# Fitting a nanobody to a UPF0250 protein

How does a binder cover an oily patch while also dealing with the positive charges beside it? That is the problem posed by our target, the UPF0250 protein HMPREF0476_0986 from Neisseriaceae. Its helices and strands present aromatic and aliphatic side chains alongside lysines and an arginine.

The target sequence: MNPEEKQSLIEFPTNFKLKIMGAQHPDFVAEILKAIQRHAPNTTEEHVVLRPSSGGNFVGATVTVYAENQEHLDNIYRAVTSHHMVKVVF

The starting nanobody: EVQLVESGGGLVQPGRSLTLSCAASGFTIGLYSMGWYRQAPGKQRELVAAIGYGGTFYADSVKGRFTISRDNAKNSIYLQMNSLRPEDTALYYCAADSLFPDNDEEYWGQGTQVTVSS

Predicted complex (target, then binder):
């Protein structure tokens, strides 16, 4: 889904689930939260659900964020996707 | 009321192609992360491909050979499977997970069998 299609489907403000695939690393959650908190500071460990990958090479994390508008959500996405521990956000 | 119905599986020779379809009813797929999972006998179910808010994901074992796509008008997703190998043999499931936490149910189809064999 391209950004324009995403904009047409989302009504803000909203809680939104980020689906993150990233490094199998003990600091992964702390690092992802730090990146998210730059734009959504109320996001905590309570908002994170982890799922192990079938191969054990990644961890999946679903993080619920409160997004005020499209630009806000996009900034959160950029912060997470640019992080070196993150493989993909979908 | 909610349904995901997979179709397009079958028996094919190695190197051939198949297209899987998943038709959704009872909800709008554009508000969900959609995915294809597979489970081979004696193995754990694995995510093969997903399409969501931020783009697409592919498992390393299928990258370059499989393509997920979404057609919002038909409320359907597809998996184009090229250059099929015997190790792609599995029951393939369509799944949906809401983009929003207030509607947090995961939906699953019943699966369509893909068998790649001489």
């Amino acid at each position: 889904m391209n950004p324009e299609e995403k904009q047409s489907l989302i009504e803000f403000p909203t809680n939104f689930k980020l689906k993150i695939m990233g490094a199998q690393h003990p600091d992964f959650v702390a690092e992802i939260l730090k990146a998210i908190q730059r734009h959504a500071p109320n996001t905590t460990e309570e908002h994170v659900v982890l799922r192990p990958s079938s191969g054990g090479n990644f961890v999946g994390a679903t993080v619920t964020v409160y997004a005020e508008n499209q630009e806000h959500l996009d900034n959160i996405y950029r912060a997470v996707t640019s992080h070196h521990m993150v493989k993909v956000v979908f | 009321e909610v349904q995901l119905v997979e179709s397009g599986g079958g028996l094919v020779q190695p190197g051939r192609s198949l297209t899987l379809s998943c038709a959704a009813s009872g909800f709008t797929i554009g508000l969900y992360s959609m995915g294809w999972y597979r489970q081979a006998p004696g193995k754990q179910r694995e995510l093969v491909a997903a399409i969501g808010y931020g783009g697409t994901f592919y498992a390393d074992s299928v990258k370059g050979r499989f393509t997920i796509s979404r057609d919002n008008a038909k409320n359907s997703i597809y998996l184009q499977m090229n250059s099929l190998r015997p190790e792609d043999t599995a029951l393939y499931y369509c799944a949906a997970d809401s983009l929003f936490p207030d509607n947090d149910e995961e939906y699953w189809g019943q699966g369509t069998q893909v068998t790649v064999s001489s």

Numbering runs sequentially along each chain and follows no antibody scheme. All structures and binding effects here come from a computer model, with nothing measured.

At the outset, the binder's CDR2 lays Y53 against target I10, F16, L73 and Y77, and F57 against target M21, V88 and F90. CDR3 runs along the target strand carrying K17, with binder D97 pairing with target K17 and K19. Each variant is built from the best design so far, the current lead, and compared with it.

1. We begin with Y53->W and F100->Y, and the variant is expected to be a weaker binder. Tryptophan keeps the tyrosine's nonpolar contacts but loses its hydrogen bonds to target Q70 and D74. The ring at 100 leaves target I10 and F16 for T14. Either loss could be responsible, and the starting design remains the current lead.

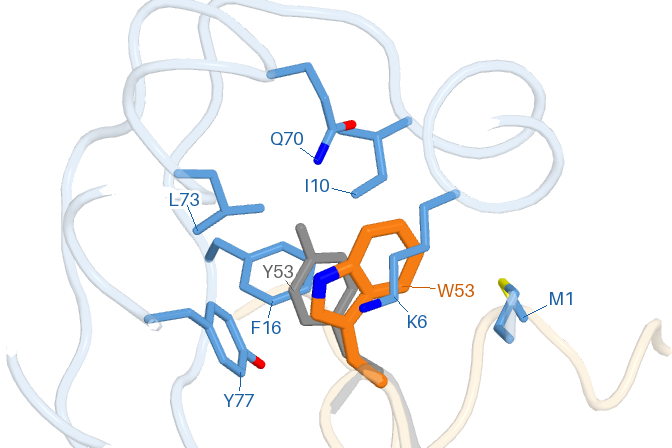
Y53->W near target I10, F16, Q70 and Y77, with the old side chain gray, the new one orange and target residues blue. Throughout, dashed lines are the polar contacts of just the one model drawn; a bond that most other predictions lack is treated as absent in the text.

2. S33->T with P101->E is predicted to be beneficial. Threonine rests against target F90, which serine only grazed. Position 101 moves from target N15, K17 and T64 to V49 and R51, where an acid plausibly suits the positive charge. The binder repositions, and its G55 gains a backbone hydrogen bond with target V89. We cannot divide the credit, and both replacements go forward.

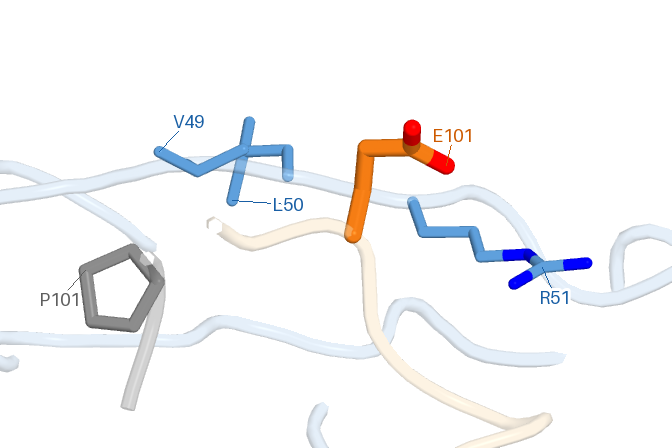
P101->E beside target V49, L50 and R51, with the old binder overlaid on the new pose.

3. With F100->I, the nanobody is less likely to bind, by the model. In the current lead, the phenylalanine lies among target K19, I20, G60, A61 and F90. Isoleucine instead meets target F16, and the binder moves, losing its backbone bond to target V89. A flat ring may fit that recess better than a branched chain.

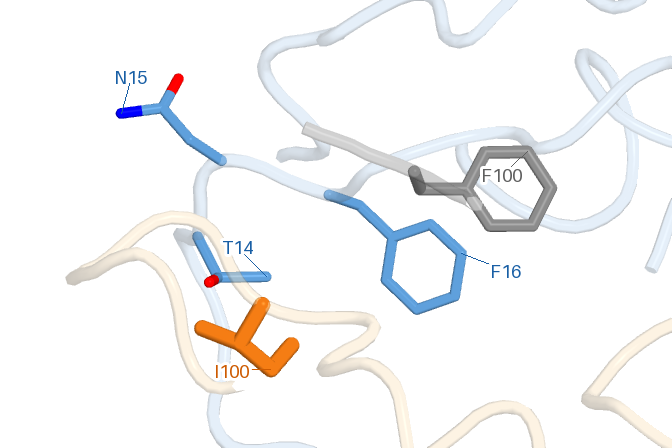
F100->I with target T14, N15 and F16, the old binder superimposed on the new pose.

4. G55->W is predicted to be severely deleterious. The glycine makes a backbone hydrogen bond with target V89, whereas the tryptophan variant cannot be placed reliably on the target. Such a close approach of backbones probably leaves little room for a bulky side chain.

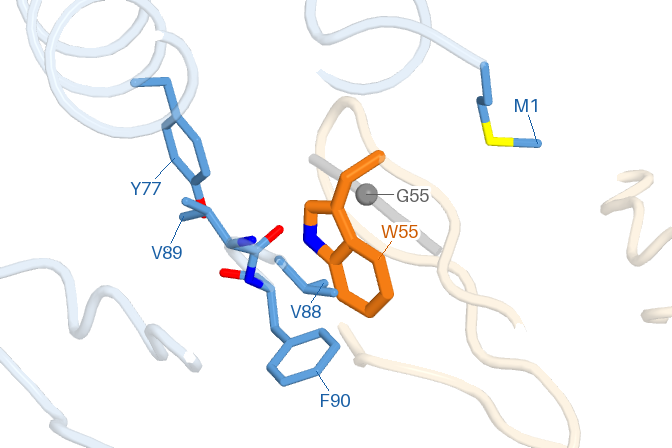
G55->W near target Y77, V88, V89 and F90.

5. Next door, G54->W gives what is expected to be a stronger binder. Glycine only skimmed the surface, but tryptophan reaches target F16, L18, L73, Y77, V89 and F90. Binder Y53 gives up target F16 and Y77 and gains contacts at M1 and K6. The indole appears to fill a hydrophobic pocket between helix and strands, and it joins the current lead.

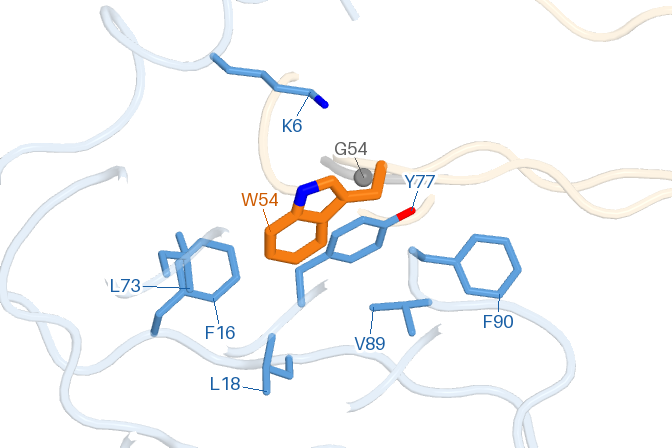
G54->W among target F16, L18, L73, Y77, V89 and F90.

6. The pair S98->F and D102->I is predicted to be harmful. Binder S98 had a backbone hydrogen bond to target R51, and D102 a salt bridge with target K19. Neither new residue finds a lasting partner, so the variant seems to surrender polar interactions without burying its added hydrophobic surface against the target.

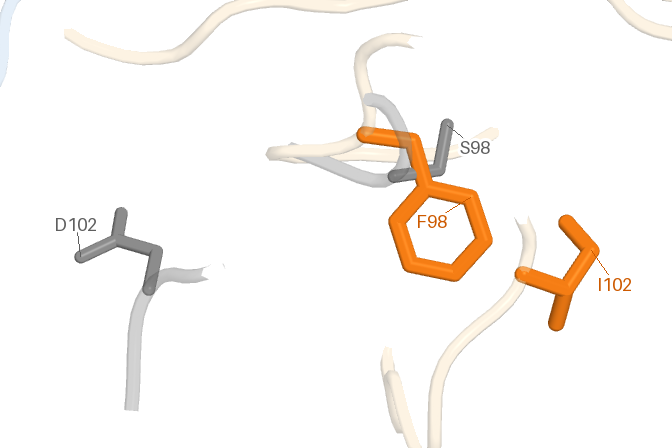
S98->F and D102->I, with the old binder overlaid on the new pose and no target residue near enough to draw.

7. Combining G52->V with Y53->Q makes the design far less likely to bind, by the model. The glycine sat at the edge of target F90, while the tyrosine touched target M1, K6, L9 and I10 and hydrogen-bonded to Q70. No dependable arrangement emerges for the variant, so crowding at 52 and loss of the ring at 53 are only possible explanations.

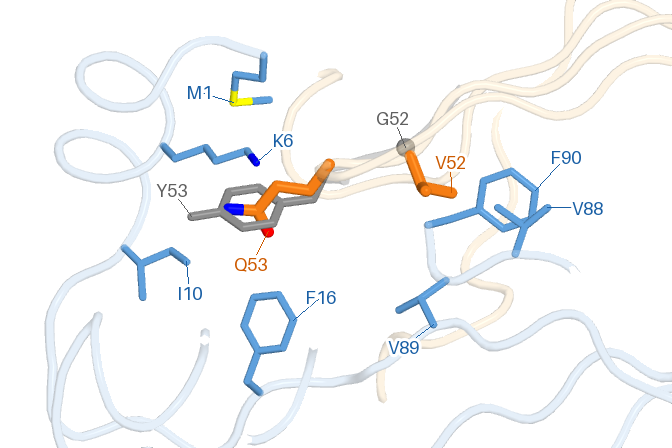
G52->V and Y53->Q placed on the earlier design's pose, near target K6, I10, F16 and F90.

8. F100->Y together with E106->A is predicted to be neutral. Tyrosine occupies the same recess as phenylalanine and adds a hydrogen bond to the backbone of target I20. Alanine forfeits the salt bridge to target R51, and binder D102 loses its bridge to target K19. The effects may cancel, or each may be small. Neither replacement is kept.

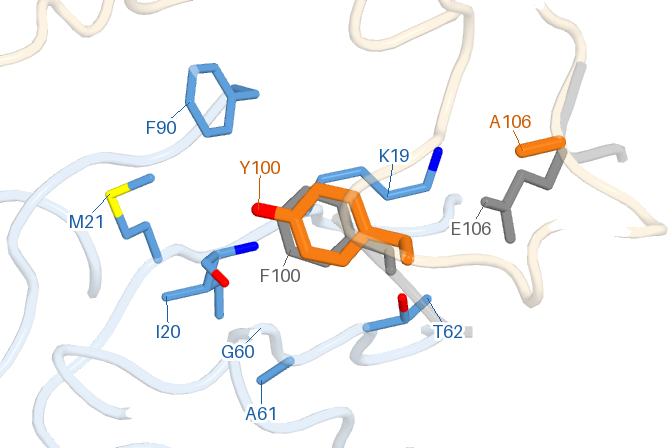
F100->Y and E106->A, with target K19, I20, G60, A61 and F90.

9. The variant carrying A50->Y and L99->D is expected to be a much weaker binder. Position 50 still touches target F90. Position 99 exchanges target F58 and F90 for contacts at F16 and K17 and salt bridges with K6 and K19, as the binder reorients. The larger residue at 50 or the cost of taking aspartate out of water may outweigh those new charge pairs.

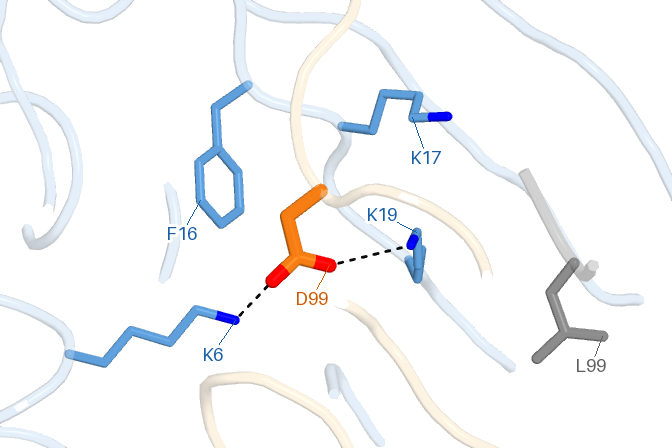
L99->D among target K6, F16, K17 and K19, with the old binder aligned to the new pose.

10. On its own, E101->A is predicted to be harmless. Glutamate lay against target V49 and R51, and alanine retains the R51 contact. The acid's charge therefore seems to contribute little here, despite the nearby arginine. The current lead keeps E101.

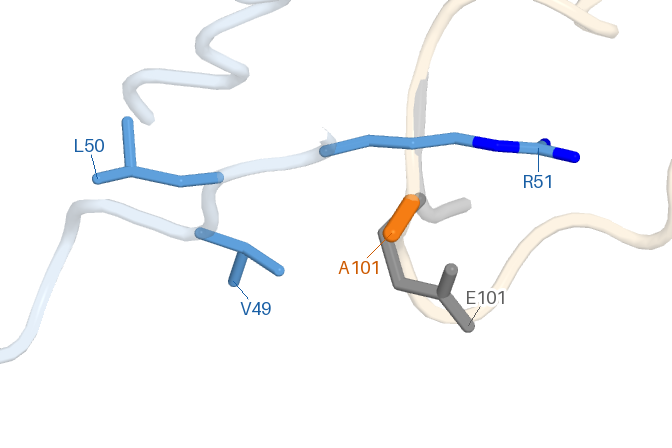
E101->A beside target V49, L50 and R51.

11. F57->L leaves the nanobody about as likely to bind, by the model. Leucine trades target M21 and V88 for K87 while staying against F90. A smaller hydrophobic side chain apparently suffices, though the replacement is not adopted.

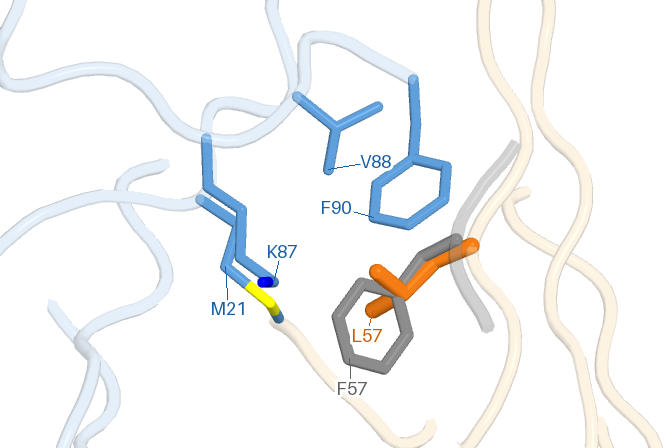
F57->L with target M21, K87, V88 and F90.

12. Y53->G plus W54->A is predicted to be deleterious. Alanine still touches target Y77 and F90 but no longer reaches F16, L18, L73 or V89, and glycine loses the tyrosine's hydrogen bond to target Q70. New backbone bonds to target M1 and N2 appear to be poor compensation for the missing rings.

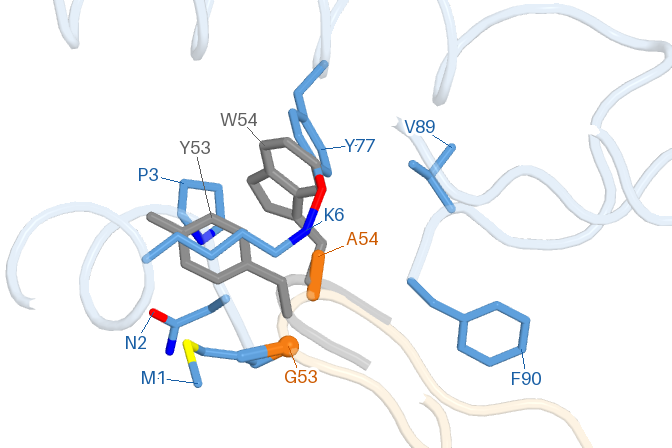
Y53->G and W54->A near target M1, N2, Y77 and F90.

13. L31->T with F100->L is predicted to be very harmful. Threonine keeps target L9 but loses I10. Leucine leaves the recess by target I20 and G60 and only brushes the strand from T14 to K17, as the binder changes position. This echoes the isoleucine in variant 3, although the replacement at 31 may share the blame.

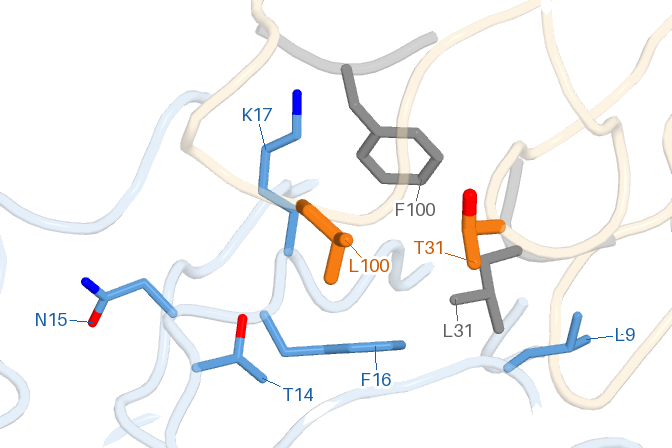
L31->T and F100->L with target L9 and T14 through K17, the old binder overlaid on the new pose.

14. With D97->E and E101->A, the design is more likely to bind, by the model. In the current lead, aspartate pairs only with target K19, while the longer glutamate bridges to both K17 and K19. The binder resettles, and its A101 makes a backbone hydrogen bond with target N15. Since the alanine alone was neutral, glutamate is the likely driver, though it may need the alanine. Both are carried forward.

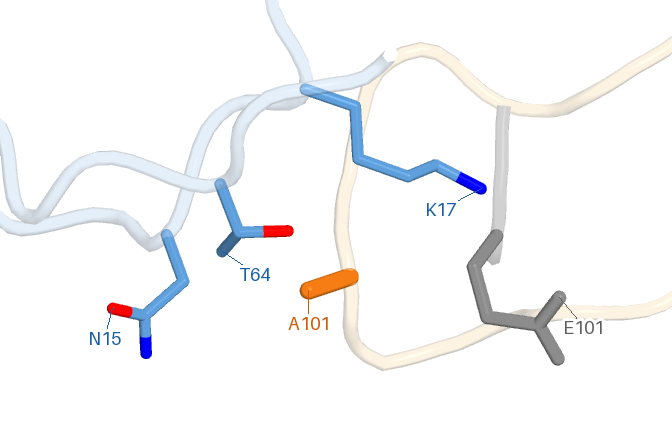
E101->A near target N15, K17 and T64, with the old binder superimposed on the new pose.

15. L31->F and G52->Y yield a variant expected to be a weaker binder. Position 31 slips from target L9 to S8, and tyrosine presses against target V89 and F90, where glycine hardly made contact. In the altered pose, binder T33 and A50 lose target F90, and binder W54 loses target V89. The tyrosine may be displacing its neighbours, but its effect is not isolated.

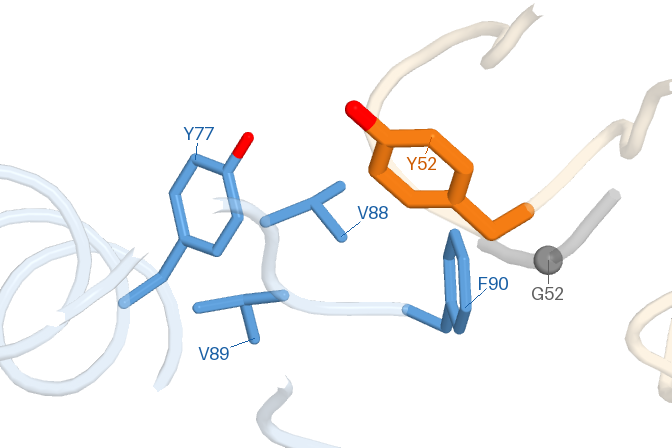
G52->Y beside target Y77, V88, V89 and F90.

16. Y53->L alongside G55->N is predicted to be deleterious. Leucine keeps target F16 and gains K6, but loses I10 and the hydrogen bond to Q70. Asparagine adds hydrogen bonds to target Y77 and the V89 backbone, where glycine now has only glancing contact. Those gains may be outweighed by losing the tyrosine or glycine's backbone freedom.

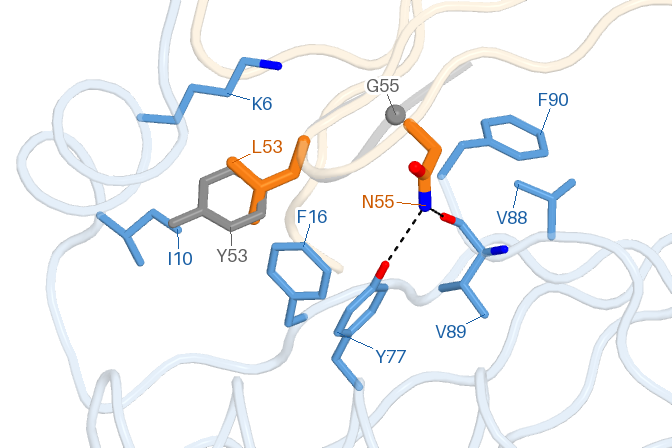
Y53->L and G55->N with target K6, I10, F16, Y77 and V89.

17. A101->T makes the nanobody less likely to bind, by the model. Threonine preserves the backbone bond with target N15 and adds contact with K17 and T64. However, binder N103 loses its hydrogen bond to target K17, and binder E106 its salt bridge to target R51. The branched side chain may disturb the rest of the loop.

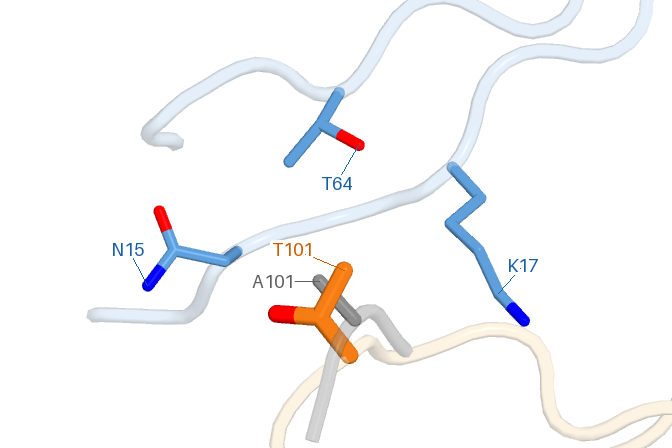
A101->T beside target N15, K17 and T64.

18. E106->Q is predicted to be neutral. The salt bridge with target R51 disappears, and glutamine finds no consistent partner. Together with variant 8, this suggests that the bridge is dispensable, perhaps because water competes for both charges. The current lead is unchanged.

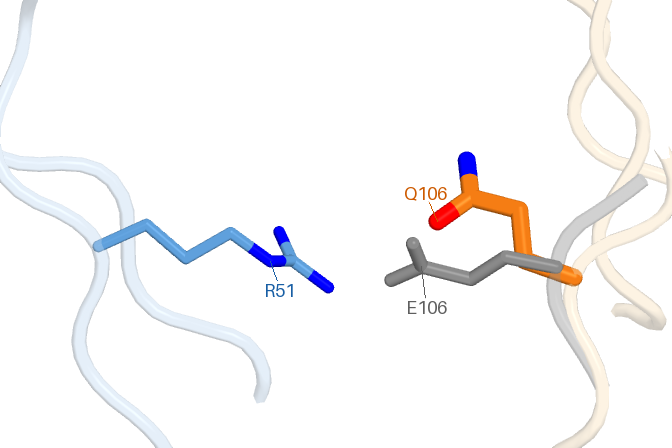
E106->Q with target R51.

19. W54->G combined with A101->P is expected to give a far weaker binder. Glycine gives up the tryptophan's hold on target F16, L18, L73, Y77 and V89, although binder Y53 reclaims L73 and Y77. Proline, which lacks an amide hydrogen, loses the backbone bond with target N15. Variant 5 suggests that losing the tryptophan matters, and proline may add to the cost.

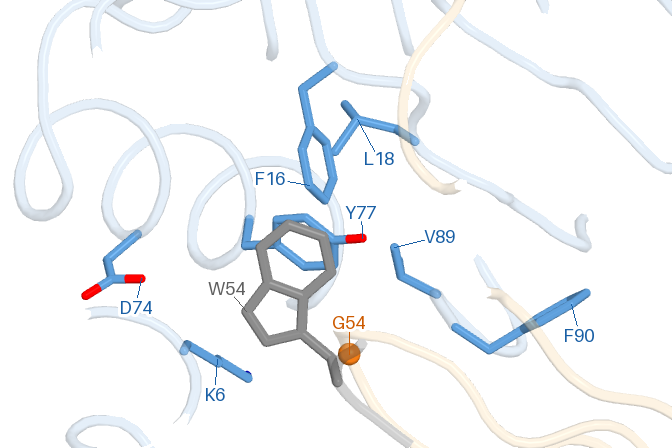
W54->G among target F16, L18, Y77, V89 and F90.

The best design overall is variant 14, which differs from the start by S33->T, G54->W, D97->E and P101->A. It is expected to be a much stronger binder than the starting nanobody, and its interface is modelled with confidence.

Its sequence: EVQLVESGGGLVQPGRSLTLSCAASGFTIGLYTMGWYRQAPGKQRELVAAIGYWGTFYADSVKGRFTISRDNAKNSIYLQMNSLRPEDTALYYCAAESLFADNDEEYWGQGTQVTVSS

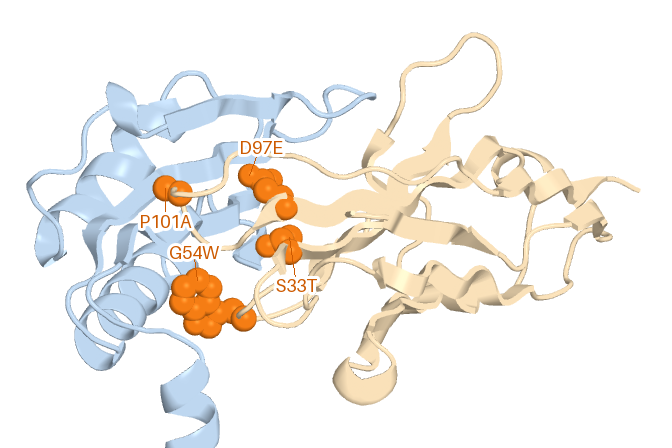
The whole final complex, with the target pale blue, the binder pale orange and side chains that differ from the start as orange spheres.

So what does this target want? In CDR2, the predictions favor tryptophan at binder position 54, filling the pocket lined by target F16, L18, L73, Y77 and V89. They also favor keeping tyrosine at 53, bonded to target Q70, and glycines at 52 and 55, although 52 and 53 were only changed alongside other positions. Binder T33, A50 and F57 surround target F90, with leucine an acceptable alternative at 57.

In CDR3, they favor glutamate at 97 to reach target K17 and K19, leucine at 99 and an aromatic ring at 100 beside target F16, and a small alanine at 101, whose backbone pairs with target N15. The charge at binder position 106 appears optional.

The predictions argue against adding bulk at binder positions 52 and 55, shrinking 54, putting an aliphatic chain at 100, or making both 98 and 102 hydrophobic. They also favor judging each replacement across the whole interface, because a new contact can cost its neighbours theirs.